Scientist: The target is a bacterial CBS domain-containing protein, and the binder is an 83-residue minibinder.
Target sequence: MKVQDVIETNACFLHEEDTILHASKFMKEERIRNLPVVDQNKKLVGLITLREIIETMFHNPDQILVRSAMLKQEQVVSVTQDIDLTQAIKIMMENKFGCLPVIDTKGILIGIISEANLLKVLQKYASLPLKS
Starting binder: SERLRRIKERAERAAEEAIREARERGDEEAARQLRFAFQYLIDHAEDPEEFELTFERLAESARGAGASIRRAVERIRRALARQ

Structure prediction before any mutation:
């Protein structure tokens, strides 16, 4: 089973010029806790999690840009869609971020894998009739 | 849950008092920041343990903030601990 078999391709994302206040509202509205950050060409450049939101909360989050607070690409582990799912799960467990951006060979964001997404996939496969 | 709702109500009451105090001191920026931060806490926490963890992270973030923010955090911490 590959990452492409379980990827969520309608992933929400942020731009570098968004404010942290916008990011926090977007996370609440979409009920998500991790947002990839992309440039004008949709290339992955970073990640915002609840931790980055919280750490800026009392420092004027309406004036802090996402690019200033985000985990930069060097700090973000990403995968391609052809990676084995077991290997992707191992990477997620070791990094403790709760999600893994999925990019193509040009670095364009095509989706995410999240712990919540994986649990939904497991629930679906665990409920398949093995005996009927 | 009922426990989470009670924790949120207690935190909200303490936050409202802290916001009022900041405004009485003329610190409208702190009042606005406190409103945003504690509304964020109330809106995102889905269980009591998450609420407590998020509050402690907000409290840590407040150590670099102004006096009105630091006083507000201590007021809320005391209100939560009295249970």
């Amino acid at each position: 089973m590959k990452v492409q078999d379980v990827i969520e391709t309608n992933a929400c994302f942020l731009h570098e010029e968004d404010t942290i206040l916008h990011a926090s509202k977007f996370m609440k509205e979409e009920r998500i806790r991790n947002l990839p950050v992309v440039d004008q060409n949709k290339k992955l450049v970073g990640l915002i999690t609840l931790r980055e939101i919280i750490e800026t909360m009392f420092h004027n989050p309406d004036q802090i840009l996402v690019r200033s607070a985000m985990l930069k690409q060097e700090q973000v582990v990403s995968v391609t869609q052809d990676i084995d799912l077991t290997q992707a799960i191992k990477i997620m467990m070791e990094n403790k971020f709760g999600c893994l951006p999925v990019i193509d060979t040009k670095g364009i964001l095509i989706g995410i894998i999240s712990e919540a997404n994986l649990l939904k996939v497991l629930q679906k496969y665990a409920s398949l009739p093995l005996k009927s | 849950s009922e426990r989470l709702r009670r924790i949120k109500e207690r935190a909200e009451r303490a936050a409202e008092e802290a916001i009022r105090e900041a405004r009485e001191r003329g610190d409208e920026e702190a009042a606005r920041q406190l409103r945003f931060a504690f509304q964020y806490l109330i809106d995102h926490a889905e269980d009591p343990e998450e609420f407590e963890l998020t509050f402690e992270r907000l409290a840590e973030s407040a150590r670099g903030a102004g006096a009105s923010i630091r006083r507000a955090v201590e007021r809320i911490r005391r209100a939560l601990a009295r249970q």
Every structure and every binding result we discuss is computed; none has been measured in a laboratory.

Scientist: Take p.Glu29Trp + p.Ala62Arg first, on binder helices 2 and 3. The starting design has no reliable predicted pose, so I can't say what either old residue touches. If both mutations were made, would you call the result a stronger or weaker binder?

Colleague: Weaker, by prediction. The mutant has no trustworthy pose either, so the contacts don't explain the drop. The starting design remains the best design so far.

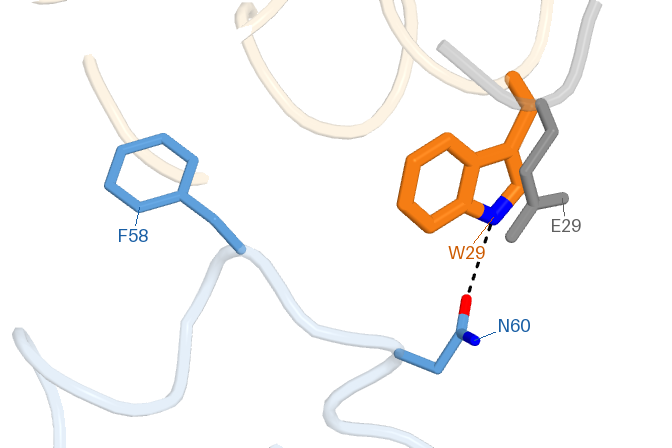
Close-up of p.Glu29Trp near target Phe58 and Asn60, with the old side chain gray, the new one orange and the target's residues blue. The close-ups each come from a single predicted structure, whose polar contacts are dashed; the text follows the consensus of the predictions, so the two can differ.

Scientist: Say whether p.Glu29Asp + p.Ile69Val raises binding. Position 29 is on helix 2 and 69 on helix 4, and the old contacts are still unknown.

Colleague: It doesn't; predicted binding is flat. Both swaps are conservative: Asp keeps the negative charge of Glu, and Val is a slightly smaller greasy side chain than Ile. That may be why little changes, though there is no dependable pose to check it against. The starting design stays in place.

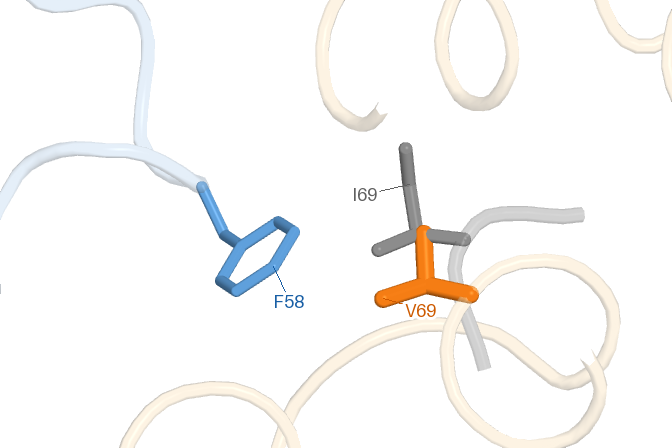
Close-up of p.Ile69Val near target Phe58.

Scientist: Assume p.Ala37Gln + p.Glu50Asp were introduced, on helices 2 and 3. Again, no old contacts can be read. Is binding to the target predicted to drop?

Colleague: Yes, predicted to drop. Gln is larger and more polar than Ala, while Asp is a shorter acid than Glu. Either change could matter, but without a reliable pose the contacts can't say which. Neither mutation is kept.

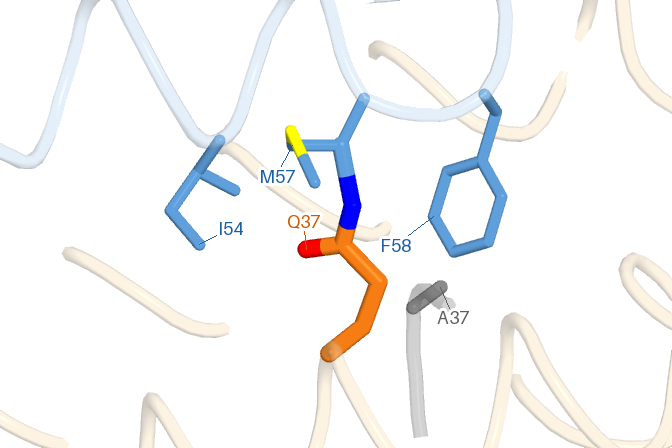
Close-up of p.Ala37Gln near target Ile54, Met57 and Phe58.

Scientist: Would you expect p.Arg32Ala + p.Ala65Gly to loosen this binder's hold on the target? Arg32 is on helix 2 and Ala65 in the loop before helix 4, both with contacts unknown.

Colleague: No, the predicted hold is essentially unchanged. Losing a long, charged side chain at 32 costs nothing visible here, and with the pose still uncertain, the contacts offer no reason. The starting design carries on.

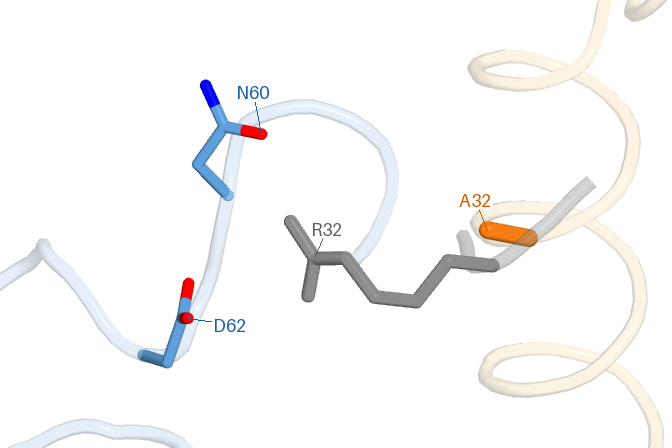
Close-up of p.Arg32Ala near target Asn60 and Asp62.

Scientist: Is the p.Tyr40Trp + p.Ala65Gln mutant a stronger binder? Tyr40 is on helix 2, Ala65 is in that same loop, and neither has a readable contact.

Colleague: Yes, it is predicted to be stronger, and it becomes the best design so far. A confident pose now appears. Trp40 lies against the target's Leu50, Ile53, Ile54 and Met57, while Gln65 rests on Phe58 and hydrogen-bonds to His59. A broad aromatic side chain probably suits that greasy patch, but the two mutations came together, so the credit can't be divided.

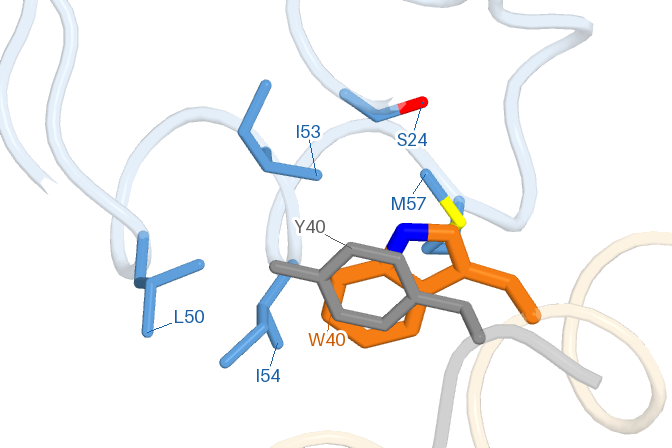
Close-up of p.Tyr40Trp near target Ser24, Leu50, Ile53, Ile54 and Met57.

Scientist: Now we can read contacts. Leu34, on helix 2, only grazes target Phe58, and Glu50, on helix 3, forms a salt bridge with target Arg33. If p.Leu34Phe + p.Glu50Leu were made, would you call the result a stronger or weaker binder?

Colleague: Weaker, by prediction, and the confident pose disappears. Leu has no charge to pair with Arg33, which is a likely part of the loss, although the larger Phe34 may contribute too. The previous design is kept.

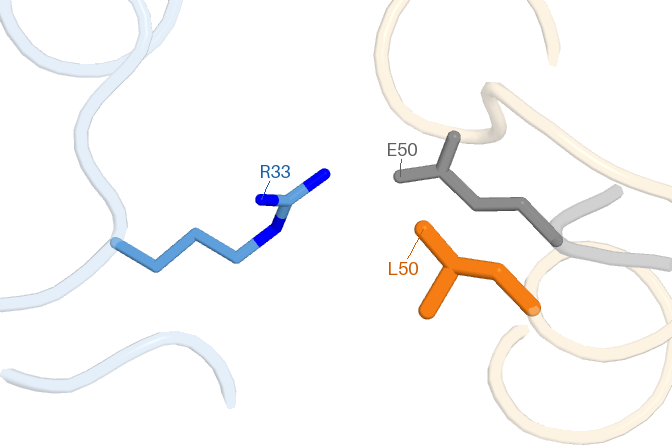
Close-up of p.Glu50Leu near target Arg33.

Scientist: Say whether p.Arg32Leu + p.Glu50Leu raises binding. Arg32 hydrogen-bonds to the target's Asn60, and Glu50 still holds Arg33.

Colleague: It doesn't; it lowers predicted binding by a wide margin, and no dependable pose remains. Leu can't replace either polar interaction, so both losses may count. This mutant is dropped.

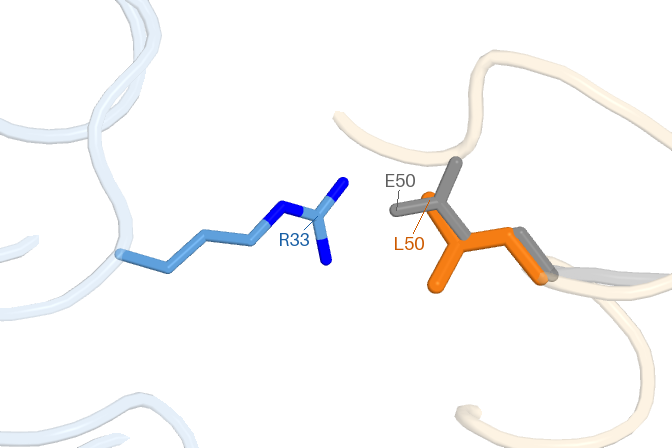
Close-up of p.Glu50Leu near target Arg33, with the variant laid onto the earlier design's pose.

Scientist: Assume p.Arg32Glu + p.Gln33Trp were introduced, side by side on helix 2. Arg32 hydrogen-bonds to Asn60, while Gln33 packs against Phe58 and hydrogen-bonds to its backbone. Is binding to the target predicted to drop?

Colleague: Yes, predicted to drop sharply, again with no confident pose. Glu reverses the charge at 32, and Trp is far bulkier than Gln at 33. Either could be responsible, and the pair doesn't separate them. The best design so far is unchanged.

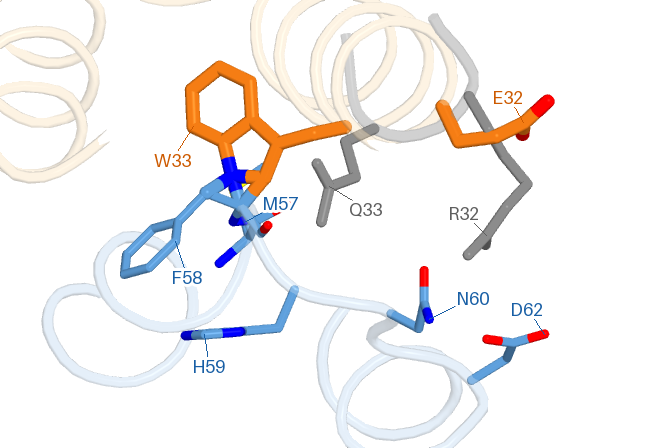
Close-up of p.Gln33Trp and p.Arg32Glu near target Met57, Phe58, His59, Asn60 and Asp62.

Scientist: Would you expect p.Leu34Val + p.Phe38Met to loosen this binder's hold on the target? Both positions are on helix 2. Leu34 grazes Phe58, and Phe38 packs against it.

Colleague: No, the predicted hold is about the same. Val34 still grazes Phe58, and Met38 has no steady target contact. Elsewhere, however, the binder's Thr54 now meets Ile54 and its Val73 meets Phe58, which may make up for losing Phe38. With no gain, the mutations aren't carried forward.

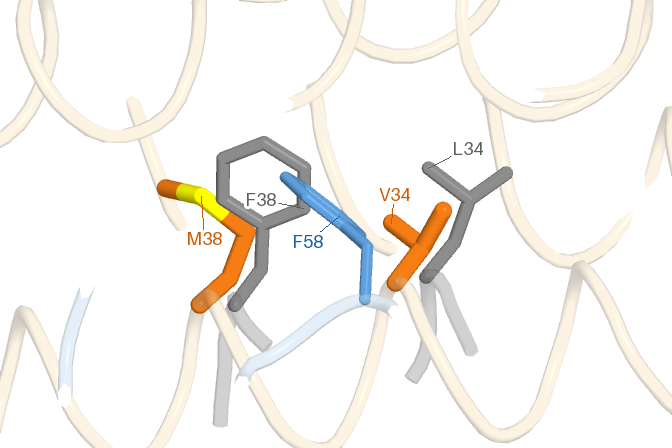
Close-up of p.Leu34Val and p.Phe38Met near target Phe58.

Scientist: Is the p.Ala37Asp + p.Arg57Trp mutant a stronger binder? Ala37, on helix 2, fits against target Met57 and Phe58. Arg57, on helix 3, lies along target Ile54.

Colleague: No, it's predicted to be a much weaker binder, and the confident pose is lost. Asp puts a charge where a small, nonpolar side chain met greasy neighbors, a plausible cause. Trp57 could also be at fault. Neither mutation is kept.

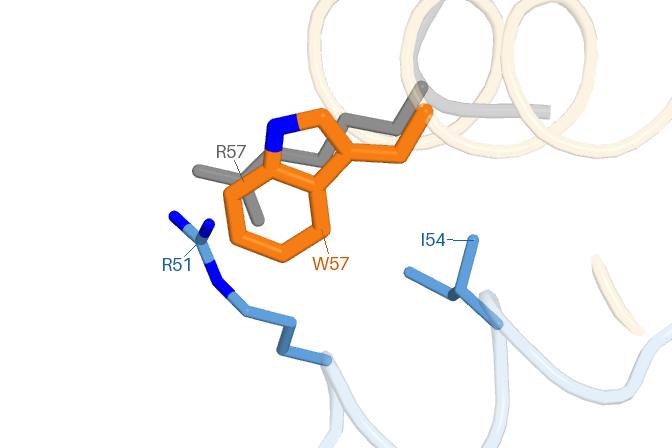
Close-up of p.Arg57Trp near target Arg51 and Ile54.

Scientist: If p.Ala37Gln + p.Glu46Ser were made, would you call the result a stronger or weaker binder? Ala37 has those same contacts with Met57 and Phe58, and Glu46, in the loop between helices 2 and 3, forms a salt bridge with target Arg31.

Colleague: Much weaker, by prediction, with no reliable pose. Gln is bigger and more polar than Ala, and Ser lacks the negative charge that paired with Arg31. Both are reasonable suspects, and they can't be told apart here. The best design so far stands.

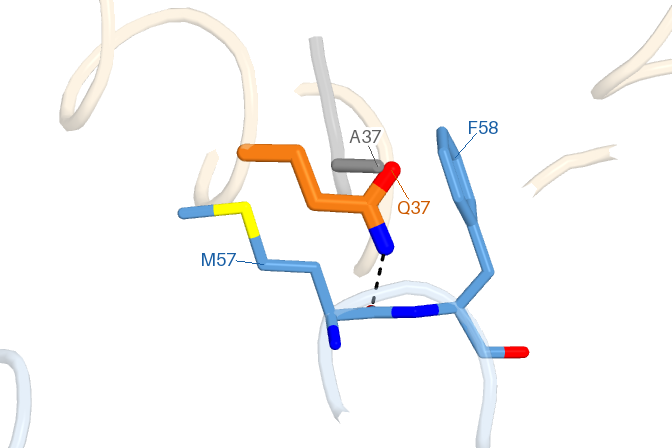
Close-up of p.Ala37Gln near target Met57 and Phe58.

Scientist: Say whether p.His44Asp + p.Glu50Ala raises binding. His44, at the end of helix 2, packs on target Leu50, and Glu50 has its salt bridge to Arg33.

Colleague: It doesn't; it lowers predicted binding. Asp44 now forms a salt bridge with Arg33, while Ala50 has no steady target contact. So an acid still pairs with Arg33, but from a different position, and packing on Leu50 is gone. That exchange appears to be a poor one. The mutant is set aside.

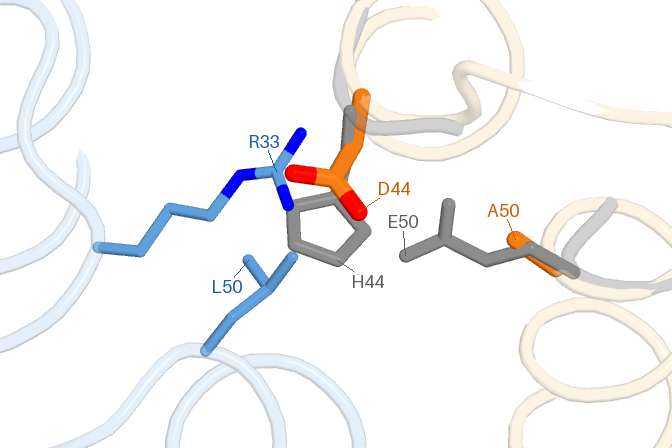
Close-up of p.His44Asp and p.Glu50Ala near target Arg33 and Leu50, with the old binder laid onto the new pose.

Scientist: Assume p.His44Met + p.Arg57Leu were introduced. His44 packs on Leu50, and Arg57 on Ile54. Is binding to the target predicted to drop?

Colleague: No, it's predicted to rise, and this mutant becomes the best design so far. Met44 packs on the target's Met27, Lys28 and Arg33, and its backbone hydrogen-bonds to Arg33. Leu57 keeps the contact with Ile54. Trp40 also gains a hydrogen bond to the backbone of Ser24, and Thr54 now packs on Ile54. Two more greasy side chains probably suit this surface, though their shares are unknown.

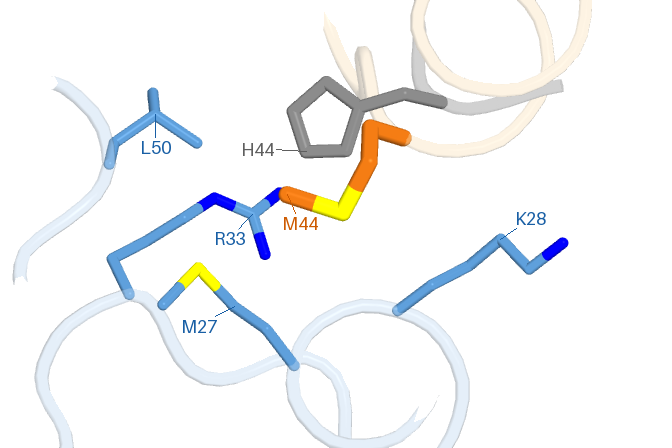
Close-up of p.His44Met near target Met27, Lys28, Arg33 and Leu50.

Scientist: Would you expect p.Glu50Ile + p.Ile69Tyr to loosen this binder's hold on the target? Glu50 pairs with Arg33, and Ile69, on helix 4, packs against Phe58.

Colleague: Yes, it's predicted to loosen greatly. Ile50 only skims Arg33, and the backbone hydrogen bond from Met44 to Arg33 is lost too. Tyr69 still packs on Phe58, so the missing charge at 50 looks the likelier problem, without being proven. The best design so far is retained.

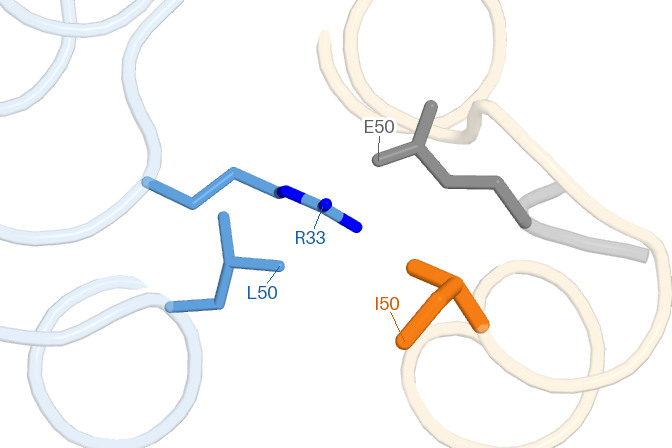
Close-up of p.Glu50Ile near target Arg33 and Leu50.

Scientist: Is the p.Phe36His + p.Gln65Ser mutant a stronger binder? Phe36, on helix 2, packs on target Leu21, Met57 and Pro61. Gln65, in the loop, packs on Phe58 and hydrogen-bonds to His59.

Colleague: No, it's predicted to bind about as well. His36 keeps only Leu21, and Ser65 scarcely reaches Phe58 and His59. Contacts are clearly lost, yet nothing in the pose explains why that costs so little. The mutations aren't carried forward.

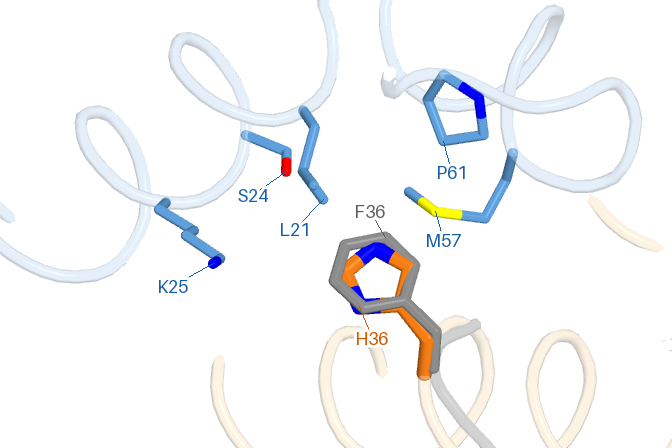
Close-up of p.Phe36His near target Leu21, Ser24, Lys25, Met57 and Pro61.

Scientist: If p.Phe51Leu + p.Thr54Asn were made, would you call the result a stronger or weaker binder? Both are on helix 3. Phe51 has no steady target contact, and Thr54 packs on Ile54.

Colleague: Much stronger, by prediction, and it becomes the best design so far. Leu51 still has no steady target contact, and Asn54 still packs on Ile54. The gains are elsewhere: Leu34 packs on Phe58, Leu41 on Ile54, and Ser61 hydrogen-bonds to the backbone of Ile54. Met44 gives up its packing on Arg33. The direct contacts at 51 and 54 don't explain the jump; a small shift in how the binder sits is possible.

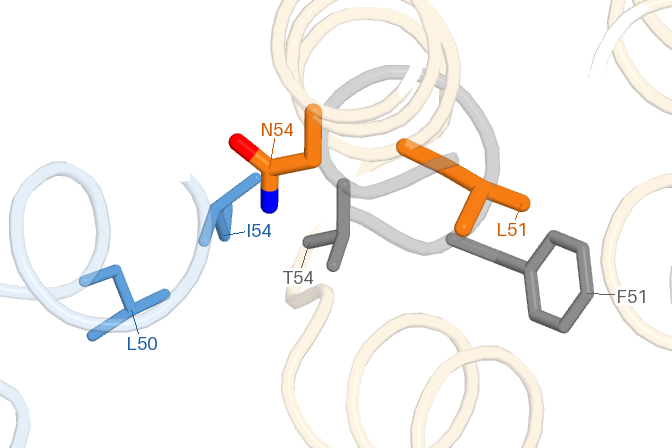
Close-up of p.Thr54Asn and p.Phe51Leu near target Leu50 and Ile54.

Scientist: Say whether p.Gln39Ser + p.Glu50Trp raises binding. Gln39, on helix 2, just brushes target Lys28, and Glu50 keeps its salt bridge to Arg33.

Colleague: It doesn't; it lowers predicted binding. Ser39 has no steady target contact. Trp50 packs on the target's Leu50, but Met44 loses its own packing there, and the salt bridge is gone. New greasy contact seems not to repay the lost charge pair. The mutant is rejected.

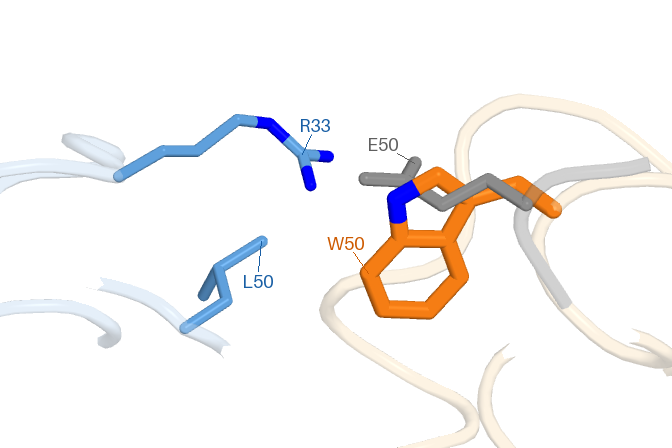
Close-up of p.Glu50Trp near target Arg33 and Leu50.

Scientist: Assume p.Glu50Lys + p.Leu58Arg were introduced, both on helix 3. Glu50 pairs with Arg33, and the binder's Leu58 packs on Ile54, Met57 and Phe58. Is binding to the target predicted to drop?

Colleague: Yes, predicted to drop severely, with no confident pose left. Lys50 would set like charges against each other at Arg33, and Arg58 would put a charge among greasy residues. Both probably hurt, but the pair can't show how much each does.

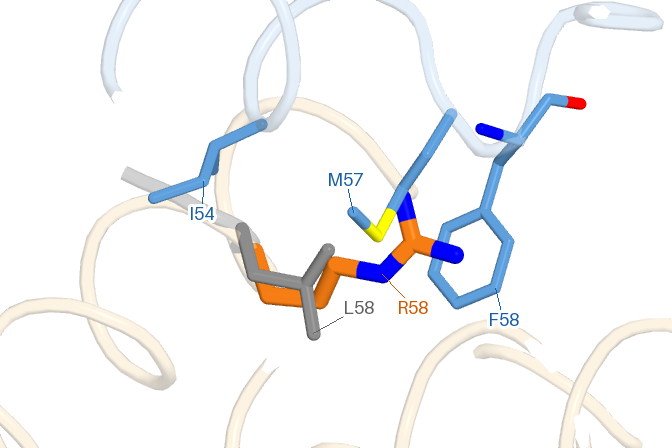
Close-up of p.Leu58Arg near target Ile54, Met57 and Phe58.

Scientist: Which design finishes as the best?

Colleague: The one with p.Phe51Leu + p.Thr54Asn, which also carries p.Tyr40Trp, p.Ala65Gln, p.His44Met and p.Arg57Leu. It is predicted to bind far better than the starting design, through a confident interface.
Final binder: SERLRRIKERAERAAEEAIREARERGDEEAARQLRFAFQWLIDMAEDPEELELNFELLAESARGQGASIRRAVERIRRALARQ

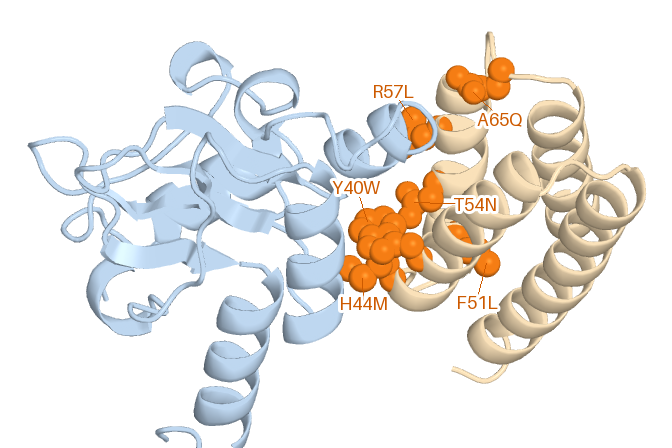
The whole final complex, with the target pale blue, the binder pale orange, and the side chains that differ from the start shown as orange spheres.

Scientist: So what does this target want from a binder?

Colleague: The predictions favor a greasy face with acids at its edge. On helix 2, Trp40 covers target Leu50, Ile53, Ile54 and Met57, with Leu34, Phe36, Ala37 and Leu41 around it. On helix 3, Leu57 and Leu58 cover Ile54, and Leu58 also reaches Met57 and Phe58. Ile69 and Val73, on helix 4, add packing on Phe58.

Scientist: And the acids?

Colleague: Keep Glu50 opposite Arg33. Leu, Ala, Ile, Trp and Lys there all came with weaker predicted binding, though always beside a second mutation. Glu46 also pairs with Arg33 in the final pose, and Asp43 with Lys28.

Scientist: What should be avoided?

Colleague: At 37, keep the side chain small and nonpolar: Gln and Asp both accompanied losses. At 58, avoid a charge. At 44, Met came with a gain and Asp with a loss. Polar groups still help at the rim, where Gln65 and Ser61 hydrogen-bond to the target's backbone. Some positions look forgiving: Val at 34, Met at 38 and His at 36 each appeared in mutants that held level. Since every mutant changed two residues, treat each of these as a lead to test singly, not a settled rule.